# Substitutions in a nanobody designed against a Campylobacter flagellin hook IN motif-containing protein

The target was a flagellin hook IN motif-containing protein from Campylobacter.

Target sequence: TRFETGATVTSSGTASMTIKNYNGIEDFKFQDVVISTSVGTGLGALAEEINKYADKTGVRASFNVKSQTIGTLKAGVTAENFAINGVIIGKVEYSQGDQNGSLVAAINSKKDTTGVEASLGDDGRLILTSRDGRGIKVTG

Starting nanobody (the binder), numbered sequentially along the chain: QVQLQESGGGLVQAGGSLRLSCVASGRTSSLENAVWFRQAPGKERKFVAAIFRSMTLYAESVKGRFTISRDNAKNTVHLQMNSLKPEDTAVYYCHSIDSKEDEDYWGKGTQVTVSS

The two are predicted to dock like this:
């Protein structure tokens, strides 16, 4: 099953952001932030950096790092090397739309390590959510 | 070259709503990183809202009232403006940054007028 994200975080690199003319006089440049799947990186870290100065700049940021299947999850079996953010989840047999809950439960058993929580959409799509805004990478 | 076109402005009574649209066209058009600014007569251009990949940013003066969103299929960014106030009266500009070419792209602007 192929995931298409509503937002993409590259595997490595930095993000740089400036609010032009934030006080009518000058620009405000934020500290560069690494975008990756590692703890403390990604759009969550960028949002945190922006929010650190919200009282001064009057600007606040939110993030929504998710990945989801294109359509209703078809029944299947994941590979033995199925992994999220480098953490092996392994072989999981699941029903259409994950009605038996096996895939969601397997992914969520590792969520404290991966930073990624699984859920099901109303239409039976599998939704992966990054709780702290680090990237989501699915392999296997 | 990327060309931007804003639409959706107009005259609305305080408390009303408007939905602004910014459509990018051109060979390598991208609204992955898009910004709305506004400029009231005689004032400096001010930041309103931005969408950067899956992150959204809002000026405190509009948070909770304005929502920025992106429709990648139509290469369009929207600014839903609810609970409009007279102080929201301004020309609203869409701005797209093409990170590949490091150039700023601006739209022509759309007038929003909020009457009391």
């Amino acid at each position: 099953t192929r995931f298409e994200t509503g937002a993409t975080v590259t595997s490595s690199g930095t993000a740089s952001m400036t609010i032009k003319n934030y006080n009518g006089i000058e620009d405000f440049k934020f500290q560069d932030v690494v975008i990756s799947t590692s703890v403390g990186t990604g759009l969550g870290a960028l949002a945190e950096e922006i929010n650190k100065y919200a009282d001064k700049t009057g600007v606040r940021a939110s993030f929504n790092v998710k990945s989801q299947t294109i359509g209703t999850l078809k029944a299947g079996v994941t590979a033995e090397n199925f992994a999220i953010n480098g953490v092996i989840i392994g072989k999981v047999e699941y029903s259409q739309g994950d009605q038996n809950g096996s895939l969601v439960a397997a992914i969520n058993s590792k969520k404290d390590t991966t930073g990624v929580e699984a859920s099901l959409g109303d239409d039976g799509r599998l939704i992966l959510t990054s709780r702290d805004g680090r990237g989501i990478k699915v392999t296997g | 070259q990327v060309q931007l076109q804003e639409s959706g402005g107009g005259l609305v009574q305080a408390g009303g709503s408007l939905r602004l649209s910014c459509v990018a066209s051109g060979r390598t058009s991208s609204l992955e990183n898009a910004v709305w600014f506004r400029q009231a007569p005689g004032k400096e251009r001010k930041f309103v809202a931005a969408i950067f990949r899956s992150m959204t940013l809002y000026a405190e003066s509009v948070k909770g009232r304005f929502t920025i969103s992106r429709d990648n299929a139509k290469n369009t960014v929207h600014l839903q403006m609810n609970s409009l106030k007279p102080e929201d009266t301004a020309v609203y500009y869409c701005h797209s940054i093409d990170s590949k070419e490091d150039e700023d792209y601006w739209g022509k602007g759309t007038q929003v007028t909020v009457s009391s």

However plausible, all structures and binding effects described here were computed rather than measured.

## Mutant 1: I97N

I97N placed a polar amide in the binder's CDR3, where I97 had no lasting contact with the target. In terms of predicted binding, the substitution made the mutant inferior to its parent, the best design so far, and it was discarded.

N97 also stayed clear of the target, but the pose shifted. Binder F52 lost contact with target A15 and L46, and binder D104 approached the similarly charged target E4. The effect was probably indirect.

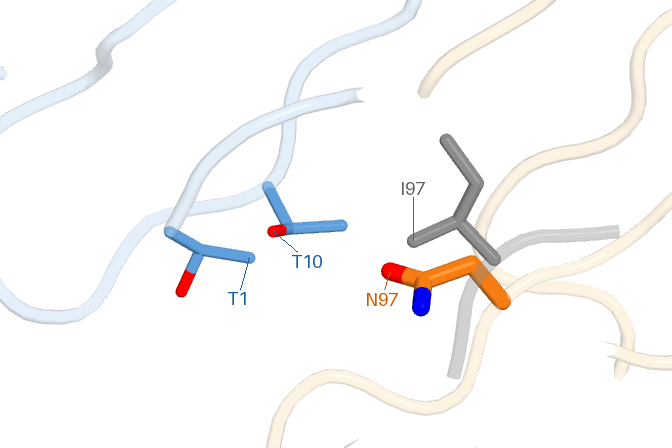
I97N near target T1 and T10, with the old side chain in gray, the new one in orange and target residues in blue. The close-ups each come from a single predicted structure, whose polar contacts are dashed; the discussion ignores those that don't recur across predictions.

## Mutant 2: T56M+Y58H

These substitutions lay in the binder's CDR2, where T56 and Y58 formed backbone hydrogen bonds with S62 and R60 of a target strand. When placed in the parent, the pair seemed favorable to predicted binding, and this mutant became the new parent.

Both bonds survived, and M56 also rested against target F63. The pose shifted, bringing binder F47 onto target F3 and taking binder F52 off target A15 and L46. Methionine's long, flexible side chain plausibly helped by reaching the aromatic ring, although neither substitution was tested alone.

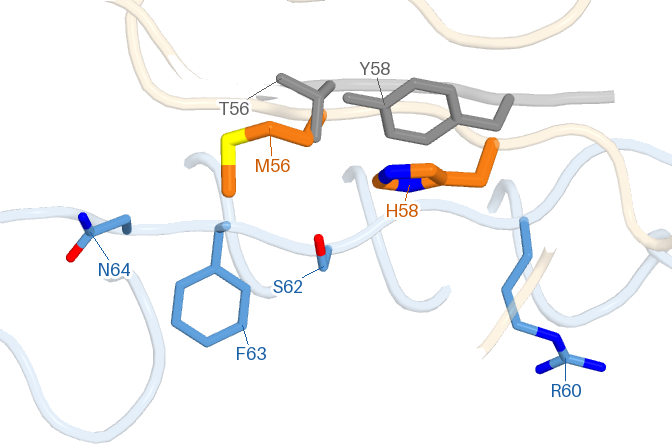
T56M+Y58H with target R60, S62, F63 and N64.

## Mutant 3: L57Y

L57Y enlarged a CDR2 side chain that lay against target M17 and V59. The prediction was that, with this substitution, the parent would remain by far the better binder, so leucine stayed.

The mutant could not be placed reliably on the target. Tyrosine's rigid ring and hydroxyl may have been a poor match for a nonpolar site that accommodated leucine.

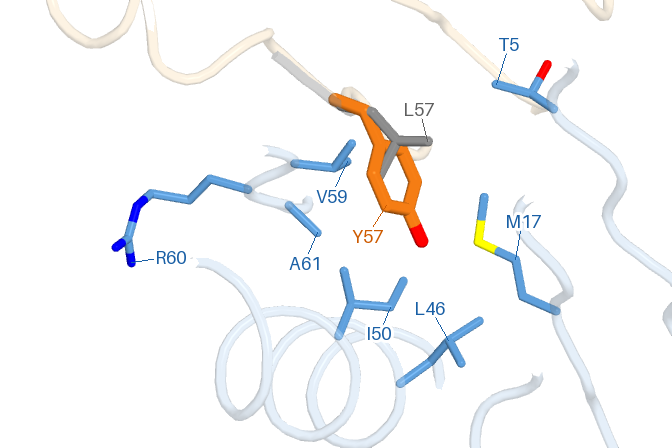
L57Y overlaid on the parent's pose, with target M17, L46, I50 and V59.

## Mutant 4: L57R

L57R introduced a positive charge where binder L57 touched target M17 and V59. Relative to the parent, the mutant was predicted to bind far worse, and it was dropped.

No dependable pose emerged. Burying arginine among these hydrophobic residues would probably have stripped water from its charge with little compensation.

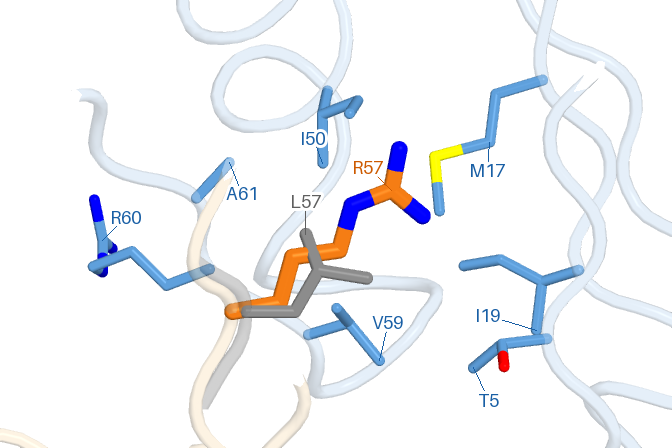
L57R overlaid on the parent's pose, with target M17, I19, I50 and V59.

## Mutant 5: S54T+M56Q

In the parent, binder S54 shared a backbone hydrogen bond with target N64 and touched V65, while binder M56 bonded to target S62 and lay against F63. For binding the target, S54T+M56Q presumably made the mutant inferior to the parent, and neither substitution was kept.

The backbone bonds remained. T54 added a hydrogen bond to the N64 backbone, Q56 added one to S62, and binder F52 regained target L46. However, the V65 and F63 contacts disappeared. The new bonds apparently did not repay the lost packing, though the cost could not be assigned to either substitution.

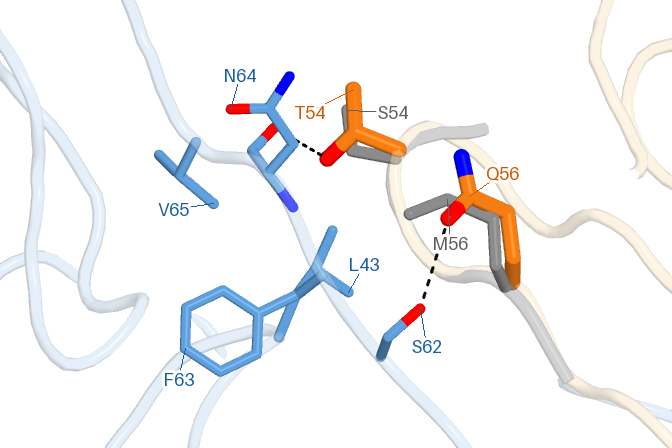
S54T+M56Q with target S62, F63, N64 and V65.

## Mutant 6: S54H

S54H put an imidazole ring in place of the binder serine that met target N64 and V65. It seemed largely inconsequential for computed binding, and the parent was retained.

H54 preserved the backbone pairing and made a further hydrogen bond to the N64 backbone, but no longer touched V65. The gain and loss may have roughly canceled.

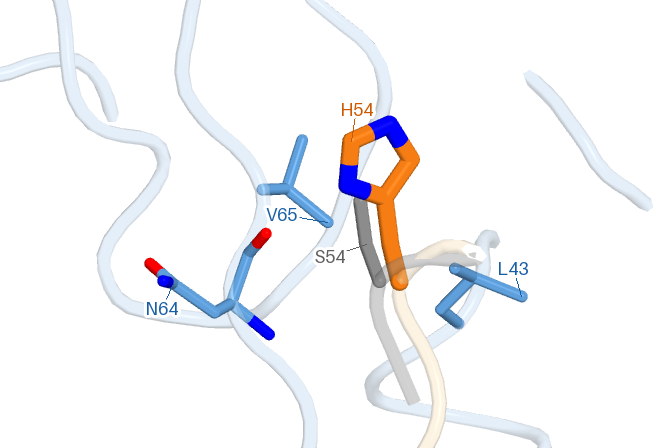
S54H with target L43, N64 and V65.

## Mutant 7: L57D

L57D replaced the binder leucine lying on target M17 and V59 with a short, acidic residue. If it were adopted, the mutant was expected to fall far behind the parent as a binder, so it was set aside.

The modelled complex had no trustworthy arrangement. As with tyrosine and arginine, polarity was a likely problem, and aspartate would also have covered less of the hydrophobic surface.

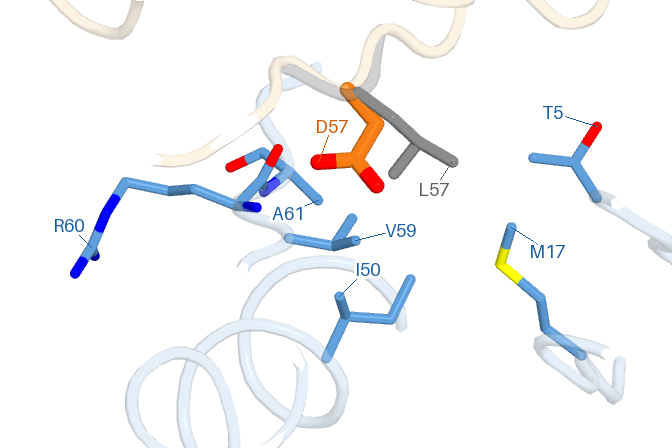
L57D overlaid on the parent's pose, with target M17, I50, V59 and A61.

## Mutant 8: S54D

S54D placed a carboxylate at the binder position that bonded to target N64 and touched V65. Relative to the parent, this mutant probably bound better, according to the prediction, and it took over as parent.

D54 kept both the backbone bond and the V65 contact, and also settled against N64. Unlike threonine and histidine, it added a contact without giving up V65. No salt bridge appeared, so the benefit may have come from fit more than charge.

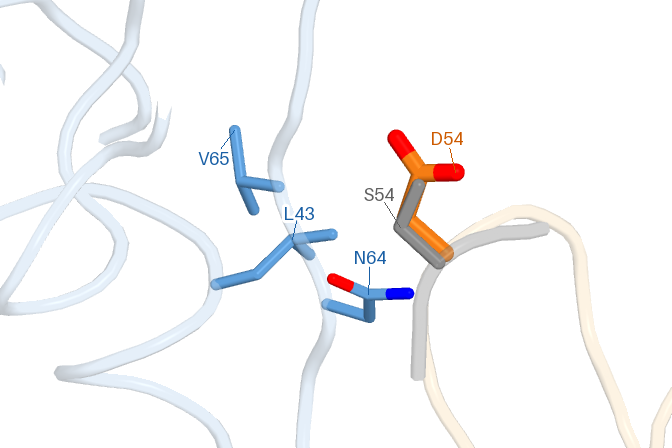
S54D with target L43, N64 and V65.

## Mutant 9: T28I+M56I

Binder T28, in CDR1, had no persistent target contact, whereas M56 paired with target S62 and touched F63. In terms of modelled binding, T28I+M56I left the mutant far inferior to the parent, and both substitutions were rejected.

I28 remained away from the target. I56 held the backbone bond but lost F63, suggesting that hydrophobicity without methionine's reach was insufficient. That loss alone did not clearly explain so large a drop, and T28I may have contributed.

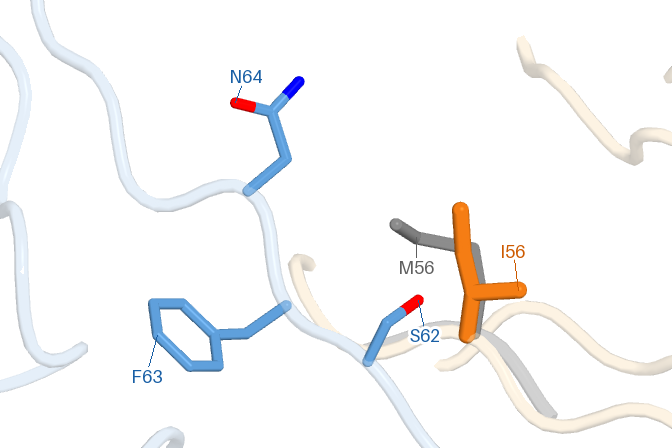
M56I with target S62, F63 and N64.

## Mutant 10: M56V

M56V shortened the binder side chain that touched target F63, beside the backbone bond to S62. In the parent, this substitution appeared unfavorable to predicted binding, and methionine was retained.

V56 maintained the bond but missed F63, and a new contact between binder H58 and target R60 did not make up the difference. This single substitution supported the inference that reaching F63 mattered, since threonine, glutamine and isoleucine had also missed it.

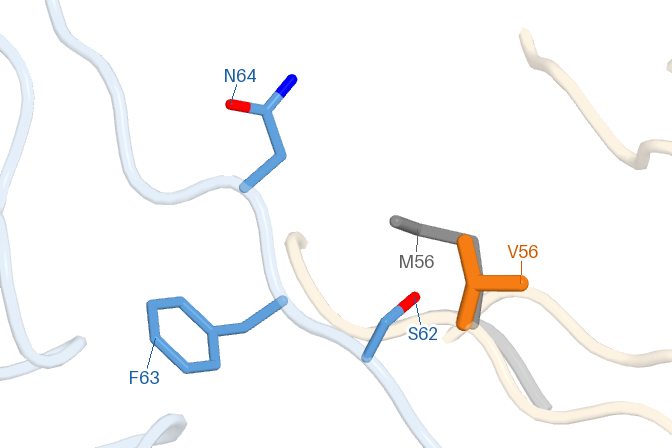
M56V with target S62, F63 and N64.

## Mutant 11: L57P+D104G

In the current parent, binder L57 nestled among target T5, M17, I50, V59 and A61. Binder D104, in CDR3, formed a salt bridge with target R2 but also lay near the acidic E4. With L57P+D104G in place, the parent was expected to remain much the stronger binder, and the pair was not carried forward.

No convincing pose was found. Proline could have distorted the paired backbone and filled the site poorly, while glycine could not form the salt bridge. Their separate effects were unresolved.

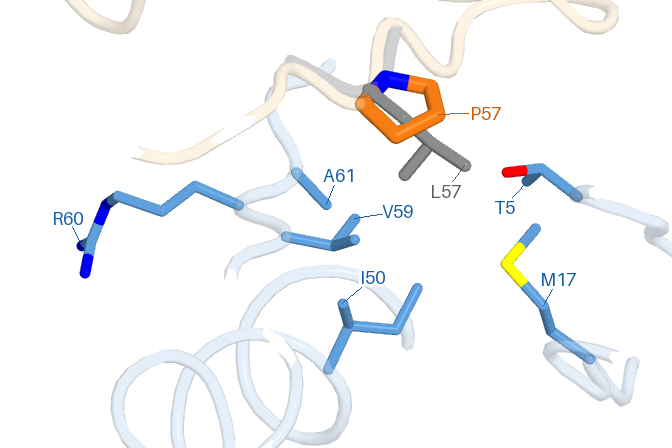
L57P overlaid on the parent's pose, with target T5, M17, I50, V59 and A61.

## Mutant 12: L57Q+D104Y

L57Q+D104Y altered the same binder residues: the leucine in the mostly nonpolar site around target M17, and the aspartate paired with target R2. Compared with the parent, the mutant was predicted to bind far more weakly, and it was discarded.

Its position on the target was again uncertain. Glutamine's polar amide probably suited the leucine site badly, consistent with the single substitutions there, but losing the charge at position 104 may also have mattered.

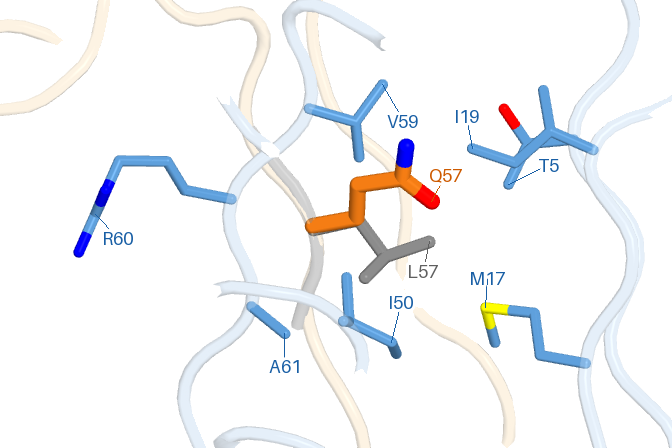
L57Q overlaid on the parent's pose, with target M17, I19, I50 and V59.

## Mutant 13: M55L

Binder M55, in CDR2, touched L46, A47 and I50 on a target helix, as well as M17 and A61 in the strands. For binding the target, M55L presumably made the mutant superior to the parent, which it replaced.

L55 touched only L46 and A47, so the contacts did not explain the gain. Leucine, being less flexible, may have paid a smaller price for being held against the helix.

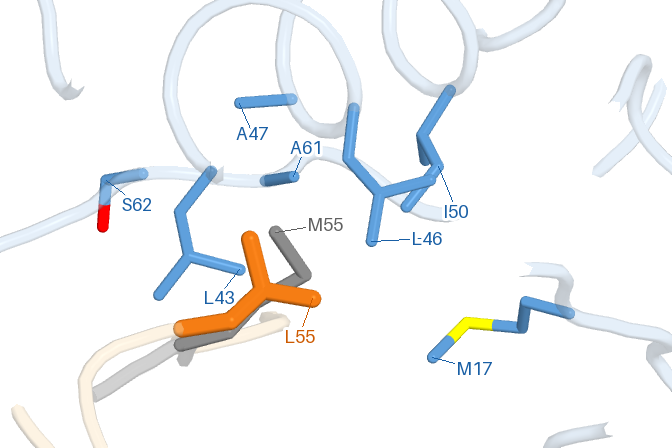
M55L with target M17, L46, A47, I50 and A61.

## Mutant 14: S99K

S99K added a positive charge to the binder's CDR3, where S99 made no sustained target contact. It seemed to be of little consequence for predicted binding, and serine stayed.

K99 found no steady partner either, and probably remained exposed to solvent.

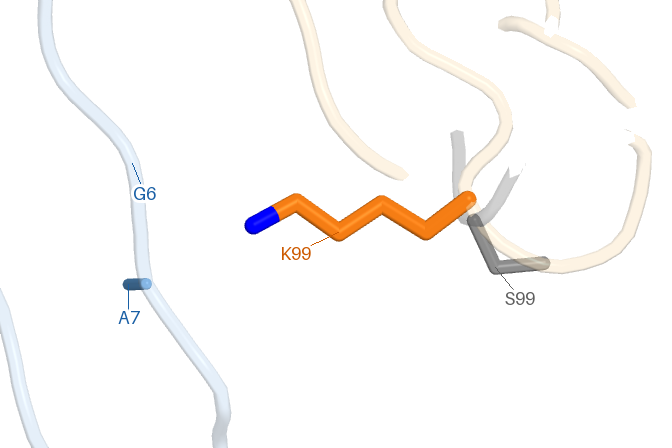
S99K near target G6 and A7.

## Mutant 15: R53G

R53G removed the CDR2 side chain that leaned on V9 in a target loop. If it went ahead, the parent was expected to be roughly matched as a binder, and the substitution was not adopted.

G53 had no lasting target contact. Binder D54 also lost target V65, and binder M56 lost a contact with target N64. These contacts were apparently dispensable here, which cautioned against crediting V65 alone for the results at position 54.

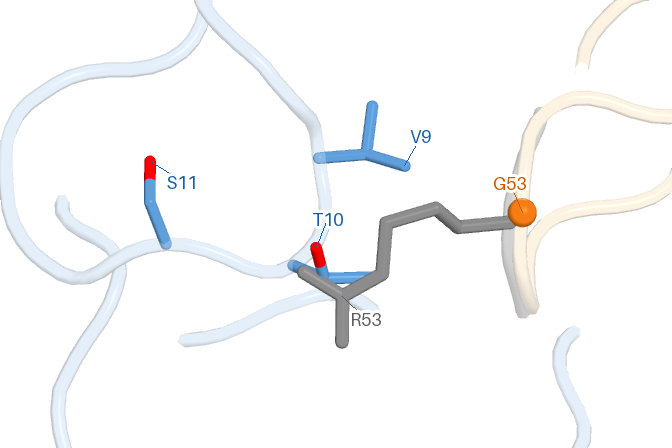
R53G with target V9, T10 and S11.

## The final design and the target's preferences

Mutant 13, carrying S54D+M55L+T56M+Y58H, was the best design overall. It was predicted to bind far better than the starting nanobody, with a confidently modelled interface.

Final sequence: QVQLQESGGGLVQAGGSLRLSCVASGRTSSLENAVWFRQAPGKERKFVAAIFRDLMLHAESVKGRFTISRDNAKNTVHLQMNSLKPEDTAVYYCHSIDSKEDEDYWGKGTQVTVSS

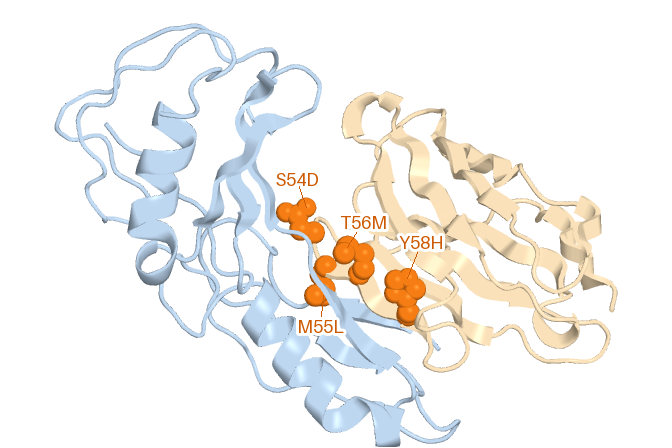
The final complex, with the target in pale blue, the binder in pale orange and side chains differing from the start as orange spheres.

The predictions favored an interface built on CDR2, with binder residues 54, 56, 58 and 60 pairing backbone to backbone with target N64, S62, R60 and G58. In the framework, binder E60 also formed a salt bridge with target R60. Binder F47 covered target F3 and V59, and F52 in CDR2 covered F3 and M17, although these three binder residues were never varied.

Among the side chains tried, the predictions favored leucine at binder position 57, against target F3, M17, I50, V59 and A61, and leucine at 55, against L46 and A47. They preferred methionine at 56, long enough to reach F63, and aspartate at 54, beside N64 and V65. Histidine at 58 was compatible but never assessed alone, while positions 53 and 99 tolerated the substitutions made.

The predictions argued most strongly against charged, polar or bulky replacements for L57. They also disfavored short, branched residues at 56, trading packing at 54 and 56 together for hydrogen bonds, and asparagine at 97, even though that position lay outside the contact surface.